The target is mitochondrial glutaredoxin-2 from a vertebrate, a small redox enzyme, and the sequence here may cover only one domain.

Target sequence: MGNALWTRPPDTAEGEYVRDTVASNCVVIFSKTACPYCTMAKRAFDEIGARYLAVELDRRADGRALQQALALATGARTVPQVFVNGRCIGGGTETQRLSQQGRLAALVAKCRLPDAGTANAEAAGAER

Starting antibody Fv: VH: EVKLQQSGAELARPGTSVKLSCKASGYTSTGDSIQWIKQRPGQGLEWIGAVNLDTGYTRFSQKFKGKATLTADKSSSTAYMQLSSLSSEDSAVYFCARILWSSDFFIDLGMDYWGQGTSVTVSA VL: DIVMTQSQKFMSTSIGDRVSITCKASQNIGNRVAWYQQKPGQSPKLLIYSADTRHTGVPDRFIGSESGTDFTLTISNMQSEDLADYFCQQLLTSLLAFGAGTKLELK

The site spans loop residues near the target's N-terminus, the helix from A13 to S24, a patch including A73, F83 and G86, and the loop from R112 to P114. Binder residues carry H: for the heavy chain or L: for the light chain, while target residues have no prefix. Numbering is sequential along each chain.

All structures and changes in binding come from computation, not experiment. Each round edits the baseline, the best design so far, which begins as the starting Fv.

Does H:D108N make the binder stick better to the target? No, it is predicted to make binding worse. The edit replaces a negative charge in CDR-H3 with a neutral amide. Neither version can be placed reliably on the target, so contacts offer no explanation.

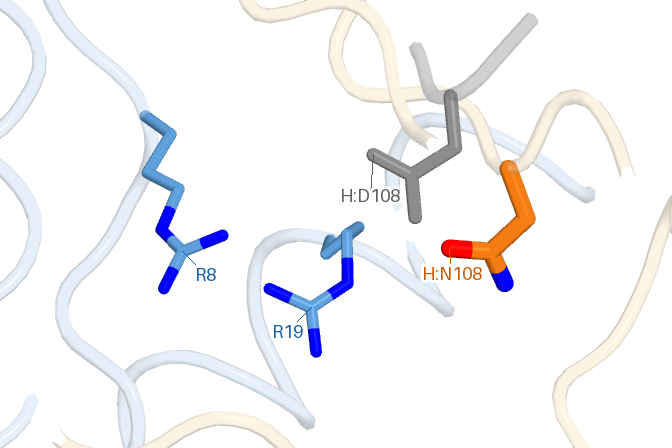
H:D108N near target R8 and R19, with the old side chain gray, the new one orange and target residues blue. Here and below, any dashes link polar atoms that lie close in one sampled model; the discussion ignores those that don't recur across predictions.

What does H:F106L do to the interaction? It loosens the modelled interaction. This CDR-H3 position stays hydrophobic but gives up its aromatic ring. With the pose uncertain before and after, the loss cannot be traced to a contact.

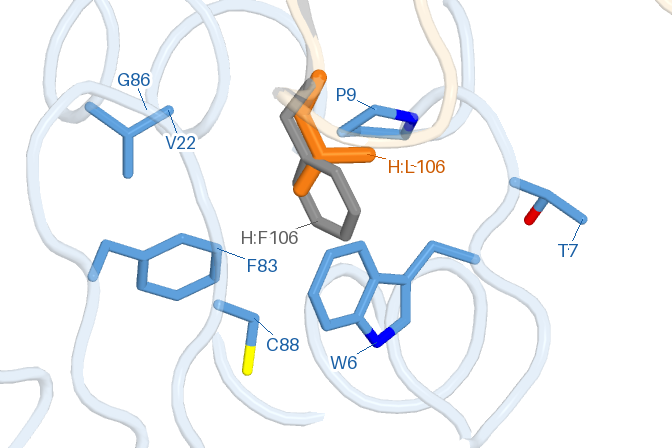
H:F106L with target residues including P9, V22 and F83.

Does H:S33T+H:Y57T+H:I99V bind better or worse than the baseline? Worse; predicted binding drops. The edits add a methyl group in CDR-H1, remove a ring in CDR-H2 and shorten a side chain in CDR-H3. The pose remains unresolved, and no single edit can be blamed.

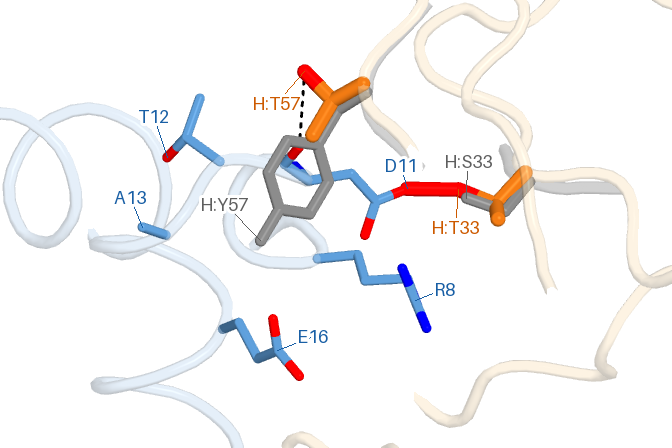
H:Y57T and H:S33T with target R8, D11, T12, A13 and E16.

Does H:S103I+H:D108N+L:L92I help the binder stick? Yes, predicted binding improves greatly, and this design becomes the baseline. A well-defined pose emerges, with H:I103 in CDR-H3 resting against W6. In CDR-L3, L:I92 lies against S24 and P114 and hydrogen-bonds to S24 through the backbone. H:N108 makes no consistent target contact. The isoleucines may supply useful nonpolar surface, but the credit belongs to the set.

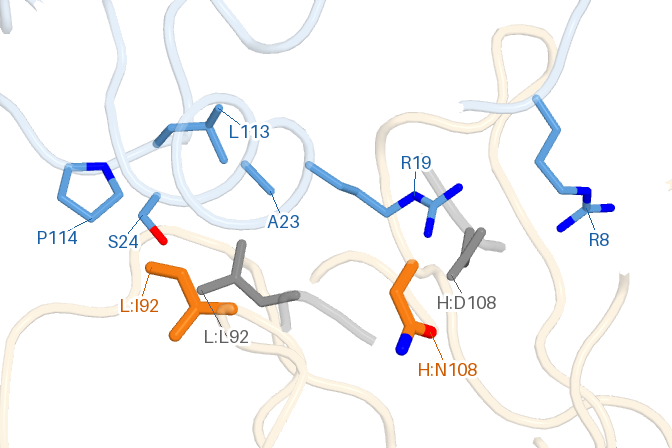
L:L92I and H:D108N with target residues including R19, S24 and P114.

What does H:F106L do to the interaction in this new background? It is predicted to loosen it sharply. H:F106 nestles among P9, V22, A73 and F83, whereas the leucine variant has no dependable pose. This hydrophobic patch probably needs the reach and flat face of the ring.

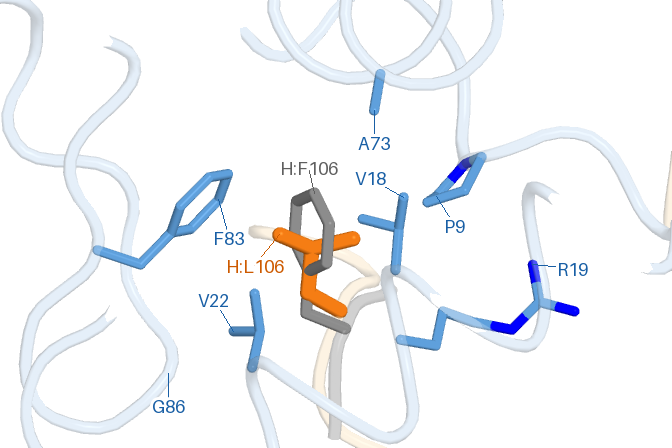
H:F106L with target residues including P9, V22, A73 and F83.

Is H:W101Y a better or worse binder than the baseline? Far worse, by prediction. Both rings lie against R19 from CDR-H3, and the variant even gains contacts to R19 from H:F106 and H:N108. However, H:I103 leaves W6, H:I107 leaves A23, and L:N31 loses its backbone hydrogen bond with R112. The larger tryptophan may hold the loop in a shape that suits the wider interface.

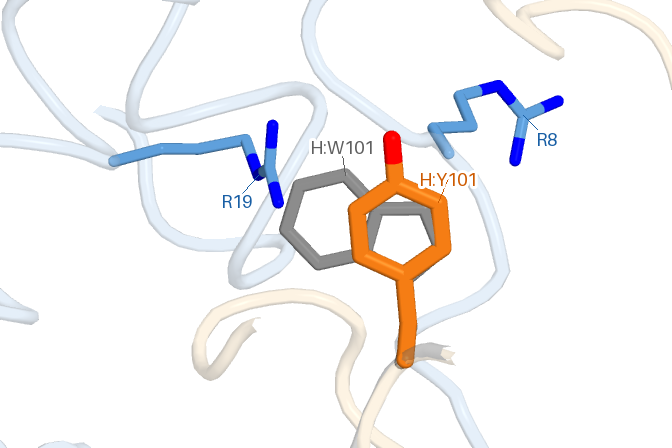
H:W101Y with target R8 and R19.

Does H:R59E+H:F106L+L:D52G improve the binder's grip? No, predicted binding becomes much worse, and the pose turns uncertain. H:R59 in CDR-H2 forms salt bridges with D11 and E16, which glutamate would likely repel. Glycine in CDR-L2 cannot keep the salt bridge from L:D52 to R112. Since H:F106L is damaging alone, the cost of the charge edits is unknown.

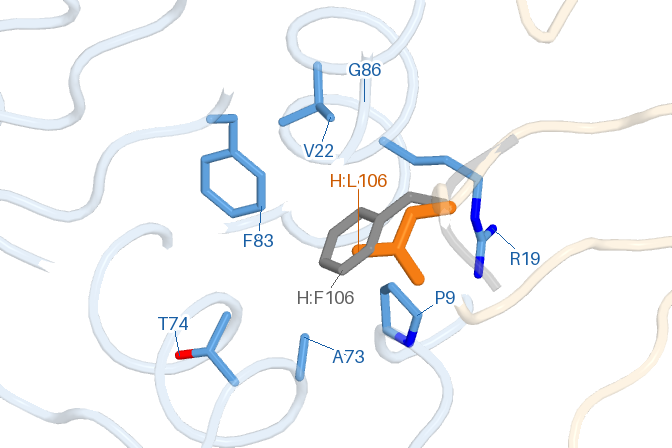
H:F106L, with the variant laid onto the earlier design's pose, near target P9, V22, A73 and F83.

How does L:D52Y affect the interaction? It loosens the computed interaction greatly. Tyrosine still touches R112, but the salt bridge is gone, as are the contacts of H:I103 with W6 and H:I107 with A23. A neutral ring appears to be a poor substitute for charge pairing here.

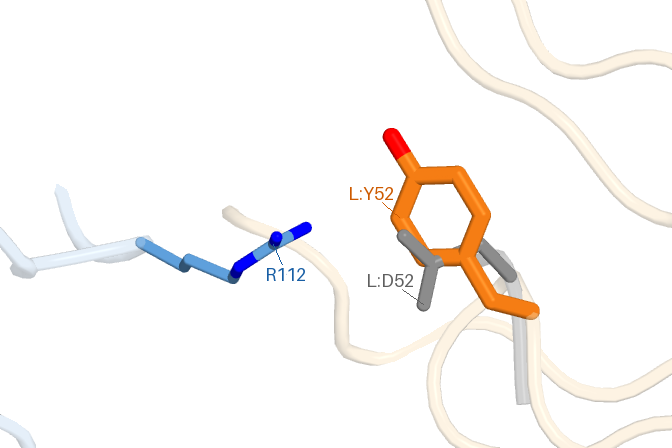
L:D52Y with target R112.

Does L:I92Y bind better or worse than the baseline? Much worse; predicted binding drops steeply. Isoleucine fits against S24 and P114, while the tyrosine variant cannot be positioned with confidence. The ring may be too bulky for that space.

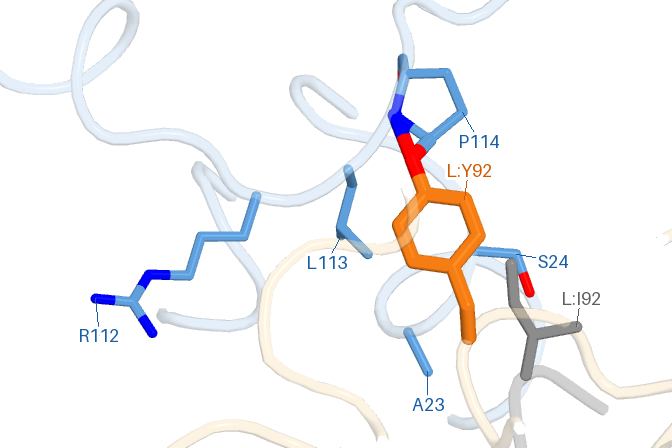
L:I92Y with target A23, S24, R112, L113 and P114.

Does H:W101G+H:F105Y+H:F106L make the binder stick better? No, it is expected to bind far worse, and no reliable pose remains. Glycine removes the ring against R19, and leucine removes the one in the hydrophobic patch. Tyrosine adds a hydroxyl to H:F105, which touches W6 and R8 in the baseline. The other edits obscure whether that hydroxyl matters.

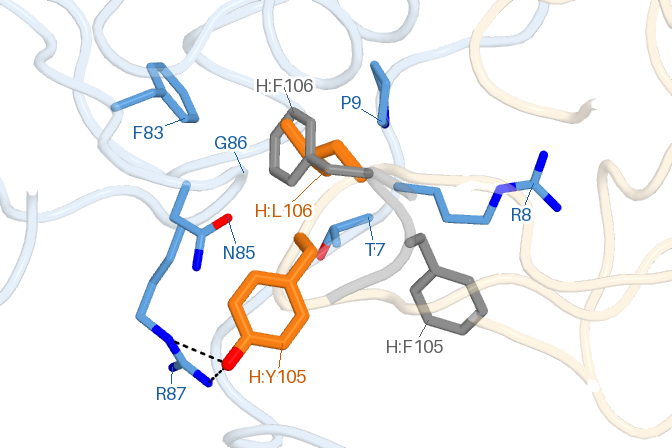
H:F106L and H:F105Y with target residues including R8, P9, F83 and G86.

What does H:G31I+L:S50T+L:S94A do to the interaction? It weakens the predicted interaction severely and leaves the pose in doubt. H:G31 in CDR-H1 only grazes R8, as L:S50 in CDR-L2 does R112. L:S94 in CDR-L3 hydrogen-bonds to E16 and D20, and alanine lacks its hydroxyl. That loss is a plausible cause, though added bulk at the other positions could contribute.

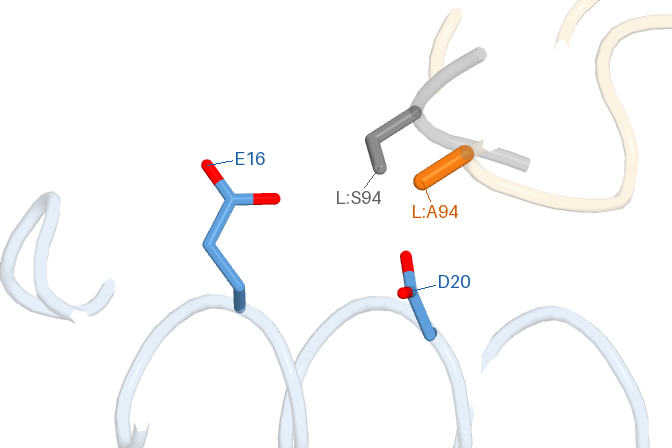
L:S94A with target E16 and D20.

Is H:D32E+H:F105L+H:F106L better or worse than the baseline? Far worse in the prediction, with no trustworthy pose. Glutamate keeps the charge but lengthens the CDR-H1 side chain that forms a salt bridge with R8. The leucines replace the rings against W6 and R8 and in the hydrophobic patch. H:F106L could account for the drop by itself.

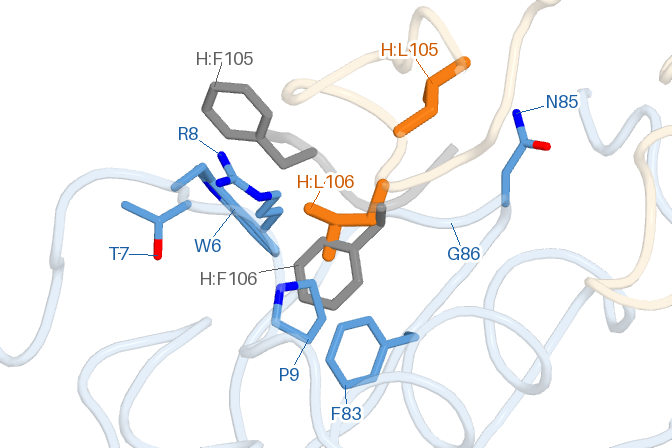
H:F106L and H:F105L with target residues including W6, R8, P9 and F83.

Does H:I107L make the binder hold on better? Yes, predicted binding improves greatly, and the edit joins the baseline. Both side chains touch A23 and G86 from CDR-H3, while H:R59 now loses close contact with E16 and H:D104 with W6. These contacts do not explain the gain. Leucine branches farther from the backbone and may simply sit more comfortably.

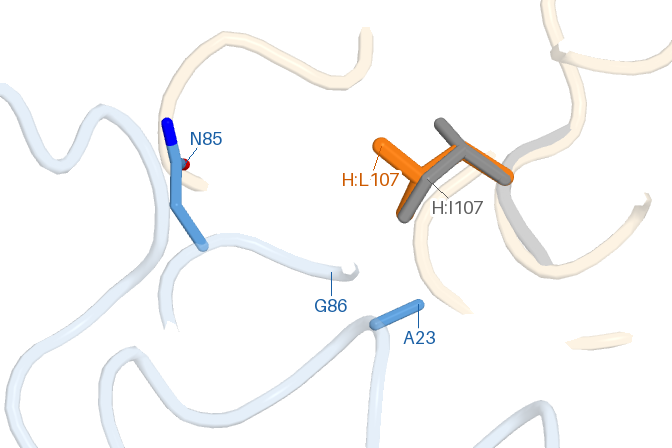
H:I107L with target A23, N85 and G86.

What happens to the interaction with H:S33K+L:N28L+L:I92D? It is predicted to loosen greatly, and the pose becomes unclear. Long, charged lysine replaces a serine that hydrogen-bonds to D11. Leucine replaces a CDR-L1 asparagine touching P114, and aspartate puts charge where isoleucine meets S24 and P114. Burying that charge could be costly, but its effect is not isolated.

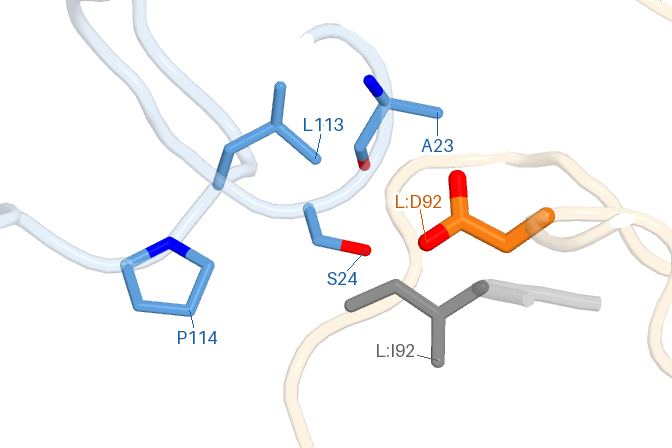
L:I92D with target A23, S24, L113 and P114.

Does H:F105S bind better or worse than the baseline? Better; predicted binding improves, and the edit is kept. Phenylalanine lies along W6, T7 and R8, whereas serine meets G86 and R87. H:W101 gains contact with R8, and H:F106 gains contact with V18 and a backbone hydrogen bond to R19, though L:S94 loses its hydrogen bond to E16. The smaller residue may let CDR-H3 settle more closely around the hydrophobic patch.

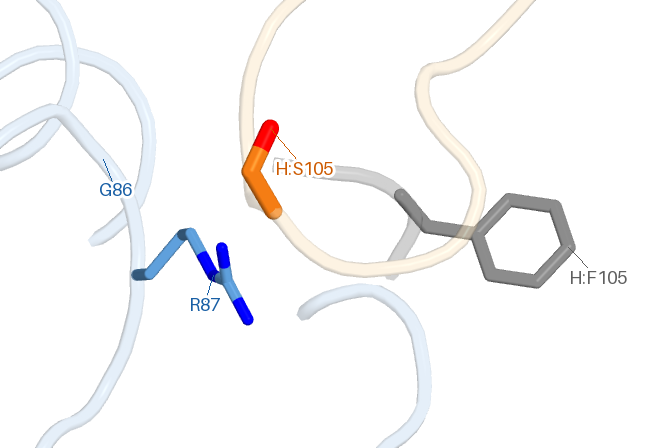
H:F105S, with the old binder laid onto the new pose, near target G86 and R87.

The best design overall is H:S103I+H:F105S+H:I107L+H:D108N+L:L92I. It has a confidently modelled interface and is predicted to bind far better than the starting Fv.

Final sequence: VH: EVKLQQSGAELARPGTSVKLSCKASGYTSTGDSIQWIKQRPGQGLEWIGAVNLDTGYTRFSQKFKGKATLTADKSSSTAYMQLSSLSSEDSAVYFCARILWSIDSFLNLGMDYWGQGTSVTVSA VL: DIVMTQSQKFMSTSIGDRVSITCKASQNIGNRVAWYQQKPGQSPKLLIYSADTRHTGVPDRFIGSESGTDFTLTISNMQSEDLADYFCQQLITSLLAFGAGTKLELK

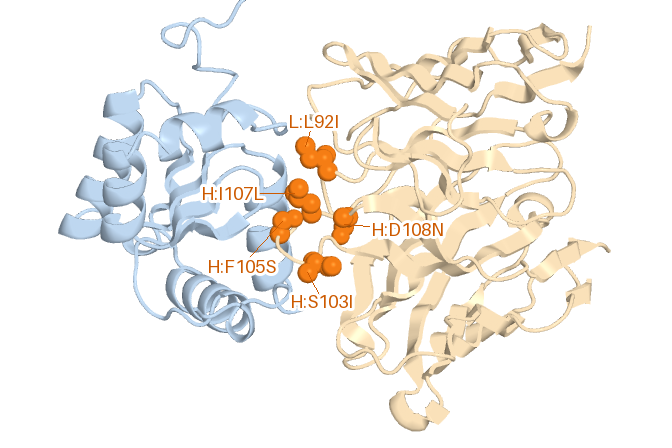
The whole final complex, with the target pale blue, the binder pale orange and side chains that differ from the start as orange spheres.

For this target, the predictions favor a hydrophobic CDR-H3 core: phenylalanine at H:106 among P9, V18, V22, A73 and F83, tryptophan at H:101 against R8 and R19, and leucine at H:107 beside A23, G86 and L113. They prefer small serine to phenylalanine at H:105, and support isoleucine at L:92 against S24 and P114 and aspartate at L:52 opposite R112.

Around that core, the model pairs H:D32 with R8, H:R59 with D11, H:D104 with R87 and L:E66 with R112. It adds hydrogen bonds from H:S33 and H:N52 to D11, H:Y57 to E16 and L:S94 to D20, although none of these surrounding positions is tested alone. The clearest things to avoid, by prediction, are leucine at H:106 and tyrosine at H:101, L:52 or L:92.